# Substitutions in a minibinder against ribonuclease VapC

Target, bacterial ribonuclease VapC: MTLIDTSAWIEFFRKSGNRDIKARVAAYLELGEAAHCGPVQFELLTGAREAEIADIRTALAFSVRLDFPVDCWDRAAQIEKALRGKGVTVPRDDIFVAAAALHHGVALYADDSHFTLMRDKGPFPLLLR

Starting minibinder: QKKGEEKIEALIEKYAAFHKMLEKMLENMLEDDDFTEEEAKEIIEIFARLLKRLAKRFERELEEIIKEEEQ

The predicted pose of the binder on its target:
């Protein structure tokens, strides 16, 4: 099971998106190993044009929804506080996605260097693909 | 029996929507002028494998509906 970040979903949907990312996301969907979470859905829907919404909903319906419970909020707060203590700032949306991956004990697939930074400087062992 | 038919119809609609999305994505990718014949073949093969796996998933989910209706 792999939590797919918004950055990789965007490349999957974009007409001129990265071909390797398209192939990897398609493979995760094919194998039934693709997951998403509420923060990812929120980012995709708020960034989408009206014509893109149906495709986003269809693809997410073929991925596993991972819950975002109270413990994910607590973990997200711990991540941000630890990063700030080291002088590191990343977008909060990325922190929410990392917190979900850690809470569910799943790997994270992303096209965003902030996750590498969270793996290297963050307080928890984030597994990146 | 009526409830089973509704589940089957919903399943068909779900898979038809995904198939249509994949067809559209394949068409968009193949319209790219930078594609070689070899790259196009690779993309077609990836989509063919995905569709084959989706057919297997569809069969499994259909069997689950039929099994539930026998209970």
């Amino acid at each position: 099971m792999t939590l797919i970040d918004t950055s990789a979903w965007i490349e999957f949907f974009r007409k001129s998106g990265n071909r390797d990312i398209k192939a990897r996301v398609a493979a995760y969907l094919e194998l039934g190993e693709a997951a998403h979470c509420g923060p990812v859905q929120f980012e995709l829907l708020t960034g989408a044009r009206e014509a893109e919404i149906a495709d986003i909903r269809t693809a997410l319906a073929f991925s596993v929804r991972l819950d975002f419970p109270v413990d994910c909020w607590d973990r997200a707060a711990q991540i941000e506080k630890a990063l700030r203590g080291k002088g590191v700032t990343v977008p909060r949306d990325d922190i929410f996605v990392a917190a979900a991956a850690l809470h569910h004990g799943v790997a994270l697939y992303a096209d965003d260097s902030h996750f590498t930074l969270m793996r290297d400087k963050g307080p928890f062992p984030l597994l990146l693909r | 029996q009526k409830k089973g038919e509704e589940k089957i119809e919903a399943l068909i609609e779900k898979y038809a929507a995904f198939h249509k999305m994949l067809e559209k994505m394949l068409e968009n990718m193949l319209e790219d002028d930078d594609f070689t014949e070899e790259e196009a073949k690779e993309i077609i093969e990836i989509f063919a494998r995905l569709l084959k796996r989706l057919a297997k998933r569809f069969e499994r989910e259909l069997e689950e509906i039929i099994k539930e209706e026998e209970q």

All structures and effects described here were computed, and none was confirmed by experiment.

## Y15T and F18L

With Y15T and F18L applied to the starting design, predicted binding was reduced. Binder Y15 had rested against target F62, and binder F18 against target L29 and F62, but the new design could not be placed reliably. Removing two aromatic rings may have left this hydrophobic patch poorly covered, though neither substitution could be blamed individually. Both were dropped.

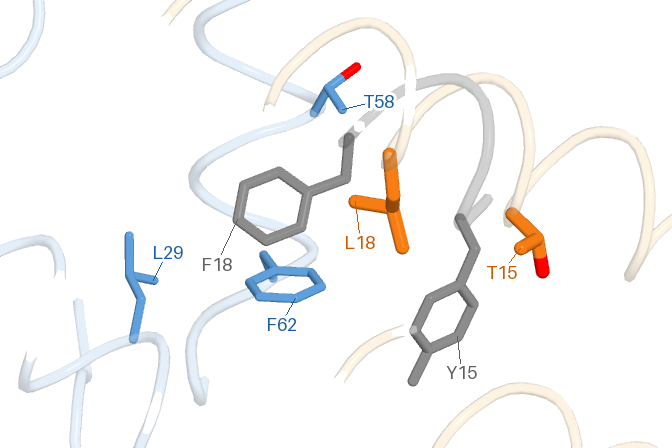
Y15T and F18L near target L29, T58 and F62, with old side chains in gray, new ones in orange and target residues in blue. Dashes in these pictures mark polar contacts in a single prediction; the text counts only contacts that most of the models share.

## A40G

The predicted affinity with A40G roughly equalled that of the starting design. Neither alanine nor glycine at this site in the binder's second helix made lasting contact with the target, and A40 was retained.

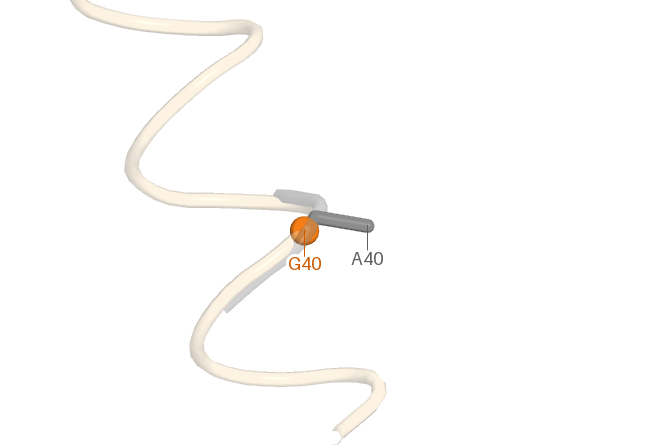
A40G, with the old binder laid onto the new pose and no target residue close enough to draw.

## F18W and M21Y

F18W and M21Y gave what was likely a poorer binder than the starting design. In the first helix, F18 had touched target L29 and F62, while M21 lay among target F12, D55, T58 and A59. No dependable binding arrangement emerged afterward. One or both larger rings may have been hard to accommodate, and the pair was discarded.

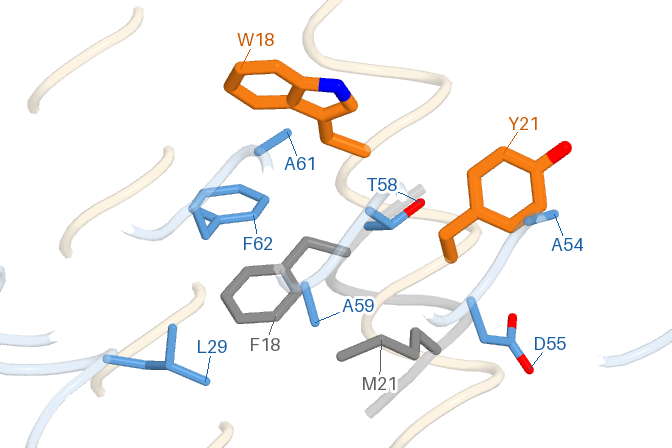
F18W and M21Y near target L29, D55, T58, A59 and F62.

## E39L

Engineered into the starting design, E39L preserved predicted binding. Binder E39, in the second helix, had formed a salt bridge with target R19, and leucine leaned against that arginine instead. The charge pair therefore seemed dispensable, but the substitution was not adopted.

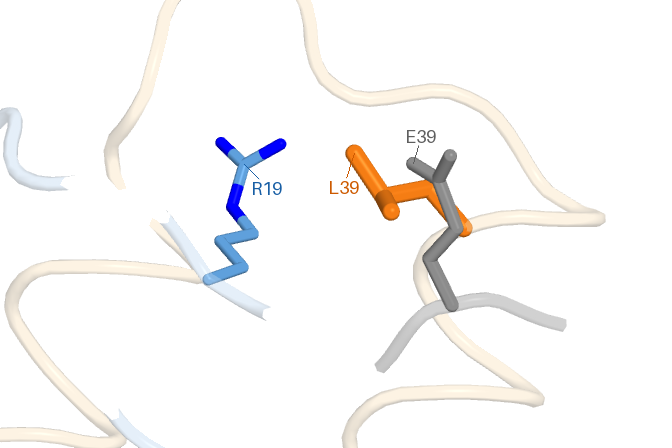
E39L beside target R19.

## R53Y

For the R53Y design, the modelled strength of binding stayed about level. Tyrosine at this second-helix site still lay against target E30 but could not form arginine's salt bridge. Binder R57 also lost its hydrogen bond to the backbone of target L29. New contacts from binder F18, L50 and R57 to target A59, L29 and F62, respectively, may have compensated. R53 was retained.

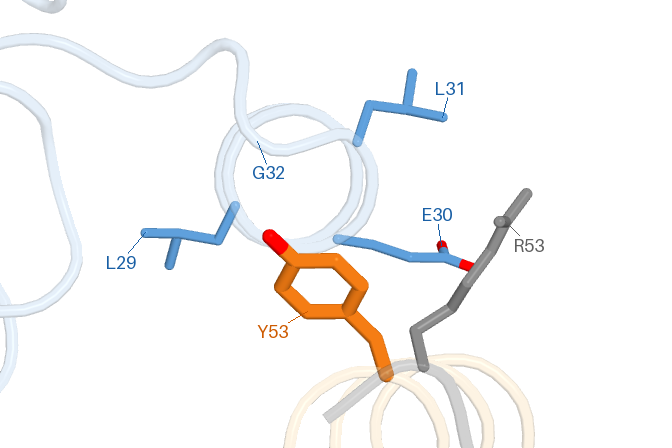
R53Y near target L29, E30, L31 and G32.

## F18Q

With F18Q applied, predicted binding fell below that of the starting design. The phenyl ring had covered target L29 and F62, whereas the glutamine design found no convincing position on the target. A polar amide was probably a poor partner for these nonpolar side chains, and it was rejected.

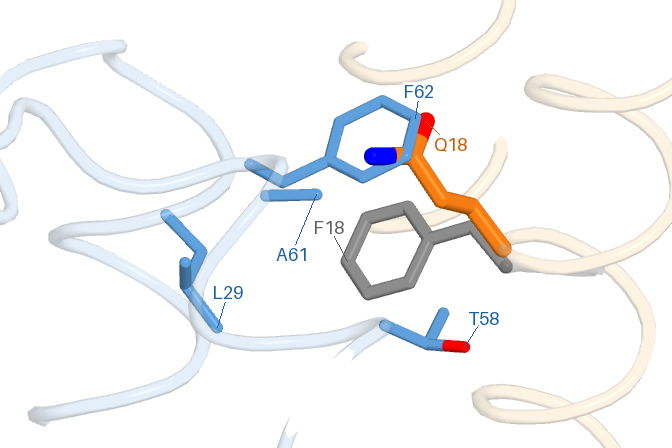
F18Q laid onto the earlier design's pose, near target L29, T58, A61 and F62.

## E39Q and L50I

The predicted affinity conferred by E39Q and L50I far exceeded that of the starting design. In the second helix, Q39 gave up the salt bridge to target R19, while I50 reached target A26, A27 and E30, where leucine had met only A26. Binder K14, M25 and F47 also gained contacts with target A61, K22 and A23, respectively.

Isoleucine's branched shape may have suited the alanine-rich target helix, although neither substitution was tested alone. Both were carried forward in what became the best design so far.

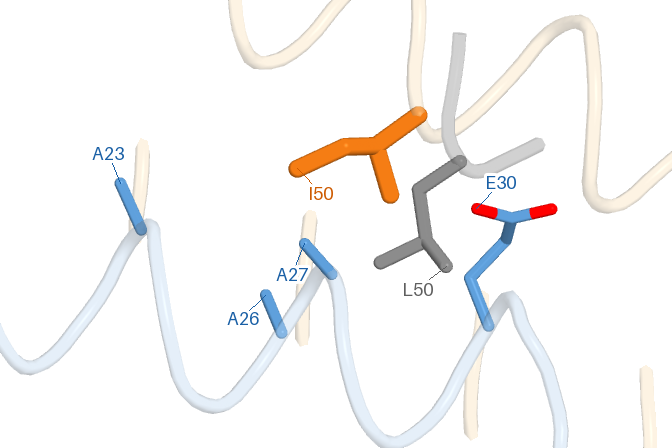
L50I against target A23, A26, A27 and E30.

## K14E and I50V

K14E and I50V produced what was likely a much poorer binder than the best design so far. In the first helix, E14 kept lysine's contact with target F62 but lost A61. The shorter V50 kept target A26 and E30 but lost A27, and binder M29 and F47 parted from target R19 and A23. The charge reversal, the missing carbon or both could have been responsible. Neither substitution was kept.

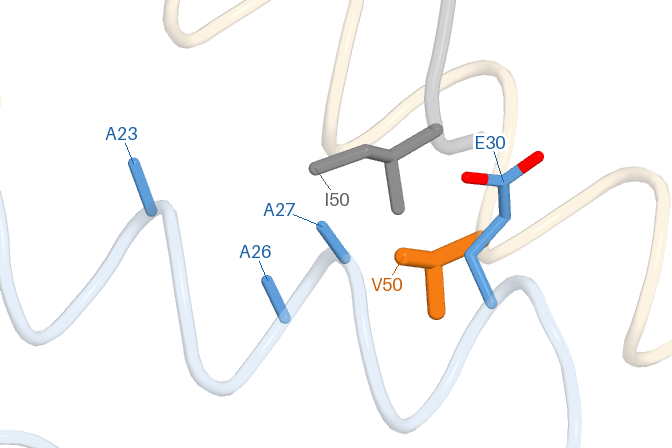
I50V against target A23, A26, A27 and E30.

## Y15T and R57M

Introduced into the best design so far, Y15T and R57M greatly loosened modelled binding. Unlike tyrosine, T15 did not stay in touch with target F62. In the second helix, M57 still touched F62 but lacked arginine's hydrogen bonds to the backbone of target L29 and E30. Other first-helix contacts also slipped, and a new salt bridge from binder R49 to target E30 apparently did not make up the loss. The pair was dropped.

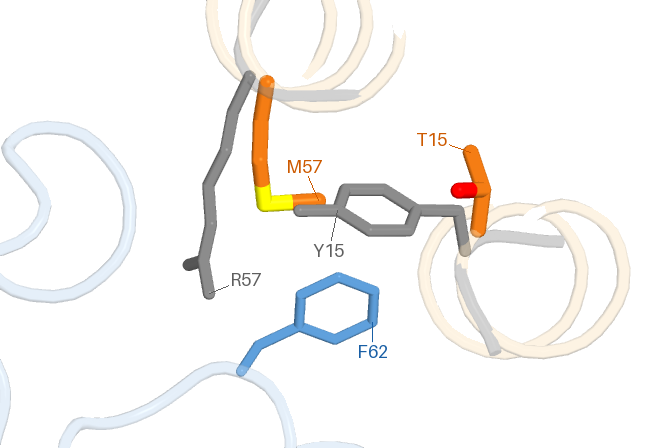
Y15T and R57M around target F62, with the old binder laid onto the new pose.

## M29I

For the M29I design, the expected strength of binding grew. Both side chains, late in the binder's first helix, sat against target R19 and K22, so the contacts did not explain the gain. The less flexible isoleucine may have cost less to hold in place. M29I joined the best design so far.

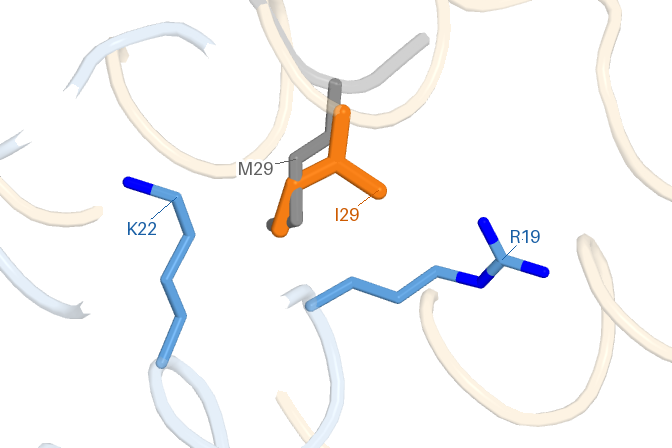
M29I beside target R19 and K22.

## M25I

With M25I applied, predicted binding was sharply reduced. Isoleucine in the first helix touched target F12 and K22 as methionine had, and binder K24 and E31 even gained salt bridges to target D55 and K15. The contacts left the decline unexplained, though branching near the backbone may have fitted this site badly. M25 stayed.

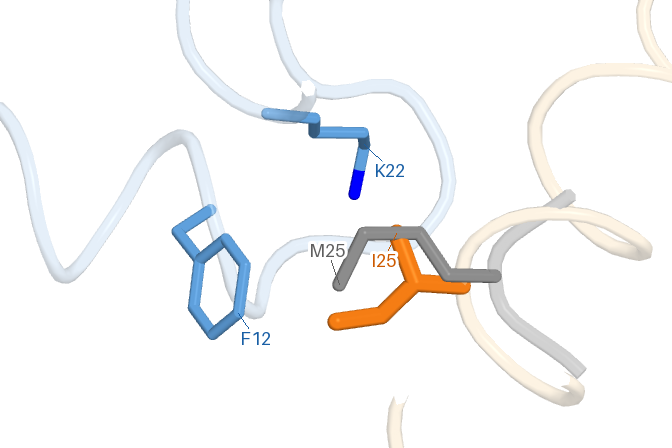
M25I beside target F12 and K22.

## D32N and D34Q

The computed affinity with D32N and D34Q was about equal to that of the best design so far. Both aspartates, in the binder's loop, had only grazed target R19. Afterward N32 brushed target K15, Q34 had no lasting partner, and binder D33 formed a salt bridge with R19, perhaps standing in for its neighbors. Neither substitution was adopted.

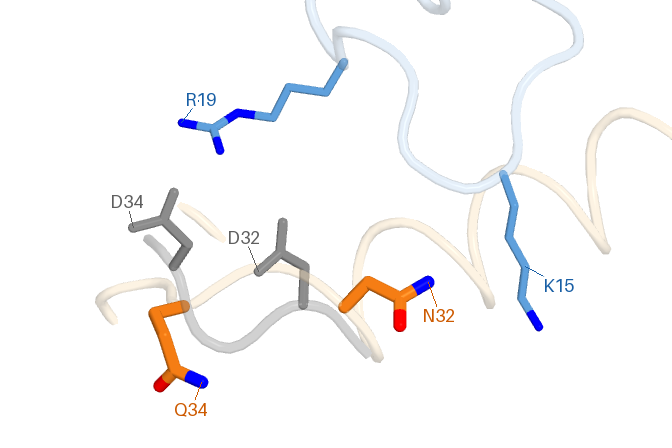
D32N and D34Q near target K15 and R19.

## R57L

R57L gave what was likely a far poorer binder than the best design so far. Arginine had hydrogen-bonded to the backbone of target L29 and E30 while lying against F62, and the leucine design could not be positioned with confidence. Leucine's side chain cannot donate hydrogen bonds, which suggested that nonpolar bulk alone was insufficient here. R57 was retained.

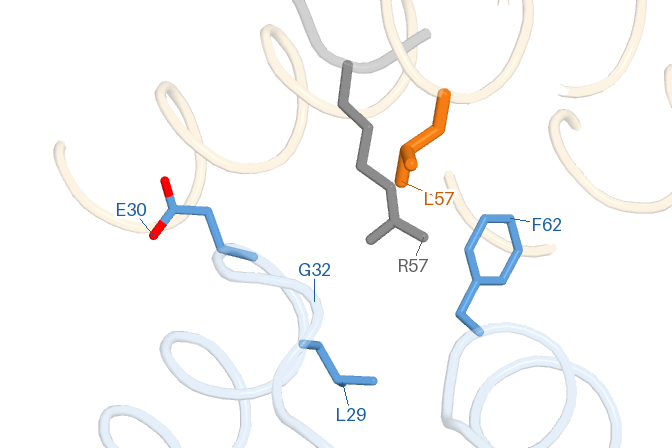
R57L near target L29, E30, G32 and F62.

## F18L

Engineered into the best design so far, F18L tightened predicted binding. Phenylalanine had touched target L29, T58 and F62, and leucine kept only F62. Binder A17 and L22 newly met target T58 and F12, while binder R53 lost its salt bridge to target E30 and R57 its contact with F62.

A smaller hydrophobic residue may have let the first helix settle differently, and F18L was carried forward. Its earlier poor showing could have reflected the accompanying Y15T or the different background.

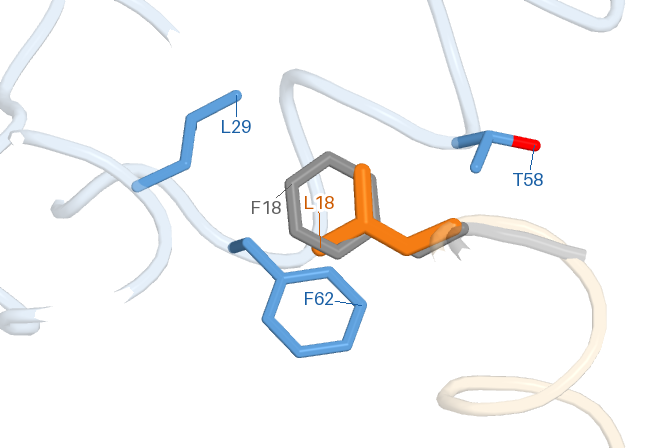
F18L near target L29, T58 and F62.

## M25Q

For the M25Q design, the predicted strength of binding persisted. Glutamine kept methionine's contact with target F12 and hydrogen-bonded to K22, which methionine had simply rested against. Binder K24 and E31 gained salt bridges, while K14 lost target A61. Set beside M25I, this suggested that a flexible side chain, unbranched near the backbone, mattered more than hydrophobicity. M25 was kept.

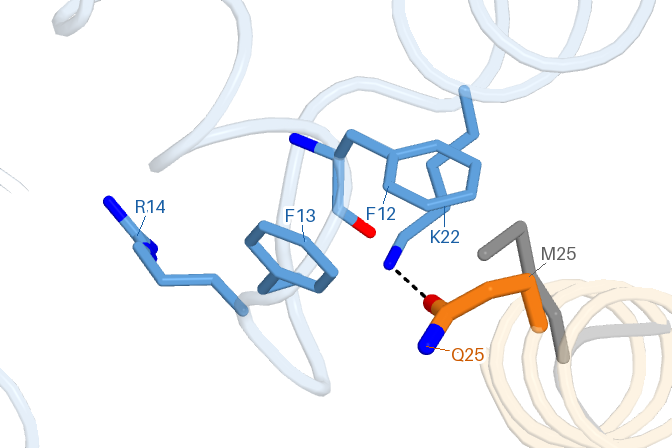
M25Q near target F12, F13, R14 and K22.

## K41A

With K41A applied, binding was predicted to be maintained. Neither residue at this second-helix position engaged the target consistently, which fitted the neutral result. The substitution was left out.

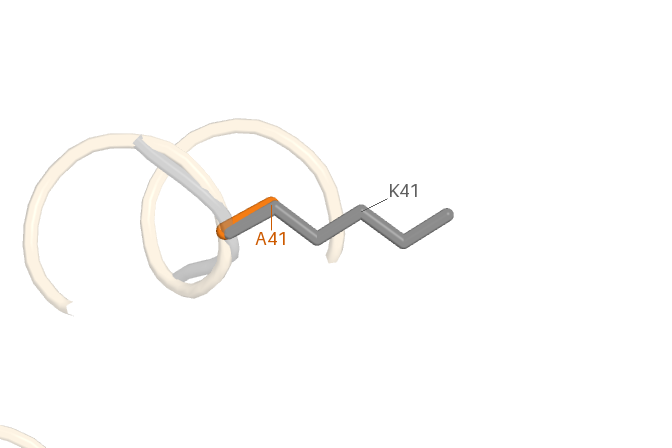
K41A, with no target residue near enough to draw.

## N28D and F35L

The modelled affinity conferred by N28D and F35L exceeded that of the best design so far. In the first helix, D28 kept asparagine's contact with target K15 and added a salt bridge. Binder E31 also paired with K15, although the like charge of binder K24 came close. In the loop, L35 lay against target R19 as phenylalanine had. Charge pairing was a plausible source of the gain, but the substitutions were not separated. Both were carried forward.

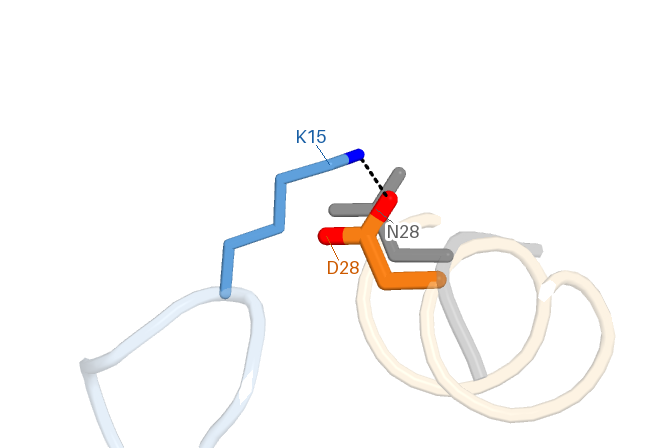
N28D beside target K15.

## L54G

L54G yielded what was likely a poorer binder than the best design so far. Leucine in the second helix had pressed against target E30, which glycine scarcely reached. Binder R53 lost its contact with E30 and R57 its hydrogen bond to that residue's backbone, although binder H19 and L22 gained contacts there. Glycine may have left a gap or destabilized the helix, and it was rejected.

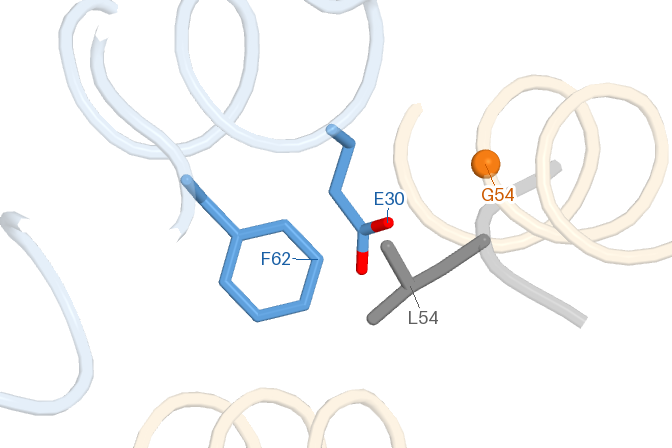
L54G near target E30 and F62.

## I43K and R53H

Built into the best design so far, I43K and R53H loosened predicted binding. In the second helix, I43 had only skimmed target R19 and A23, whereas K43 lay against R19 and formed a salt bridge with target D20. H53 kept arginine's contact with target E30 and added a hydrogen bond. Binder M21 lost target A59, but the contacts gave no clear explanation for the decline. Both substitutions were dropped.

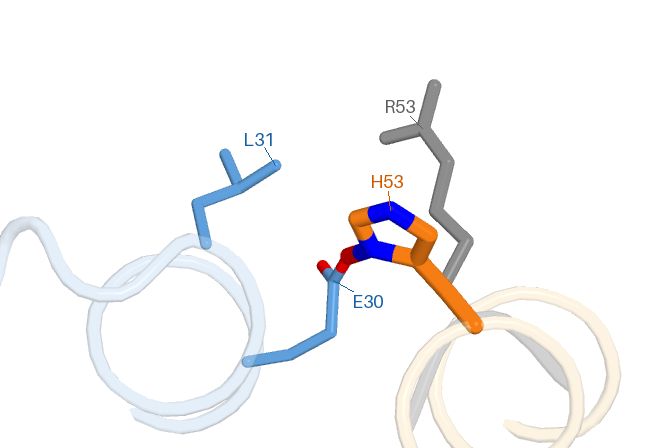
R53H near target E30 and L31.

## The design with F18L, N28D, M29I, F35L, E39Q and L50I

The best design overall carried these six substitutions. It had a confidently modelled interface and was predicted to bind far better than the starting design.

Its sequence: QKKGEEKIEALIEKYAALHKMLEKMLEDILEDDDLTEEQAKEIIEIFARILKRLAKRFERELEEIIKEEEQ

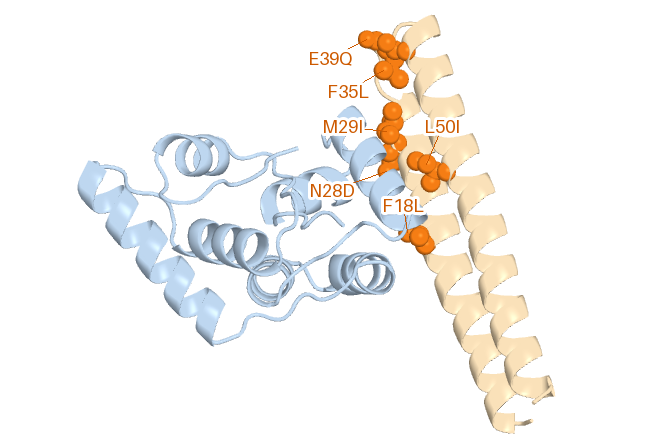
The whole final complex, with the target in pale blue, the binder in pale orange and side chains that differ from the start as orange spheres.

## What the predictions favored against VapC

Along the binder's first helix, the predictions favored nonpolar contact with target F62 and F12. Binder K14, Y15 and L18 covered F62, while M21, L22 and M25 covered F12. Position 18 did best with a medium-sized hydrophobic residue, and position 25 with flexible methionine or glutamine. Toward the loop, acidic binder D28, E31 and D32 paired with target K15 or R19, and aliphatic I29 and L35 lay against R19.

On the second helix, the favored design placed I50 against target A26, A27 and E30, L54 against E30, and R57 within hydrogen-bonding reach of the backbone of target L29 and E30. Binder positions 32, 34, 39, 40 and 41 tolerated the changes tried, and position 53 tolerated tyrosine.

The predictions disfavored glutamine at binder position 18, isoleucine at 25, glycine at 54 and leucine at 57. Evidence against Y15T, R57M, larger rings at 18 and 21, K14E, I50V, I43K and R53H came only from paired substitutions. Extra salt bridges were not by themselves a reliable sign of stronger predicted binding.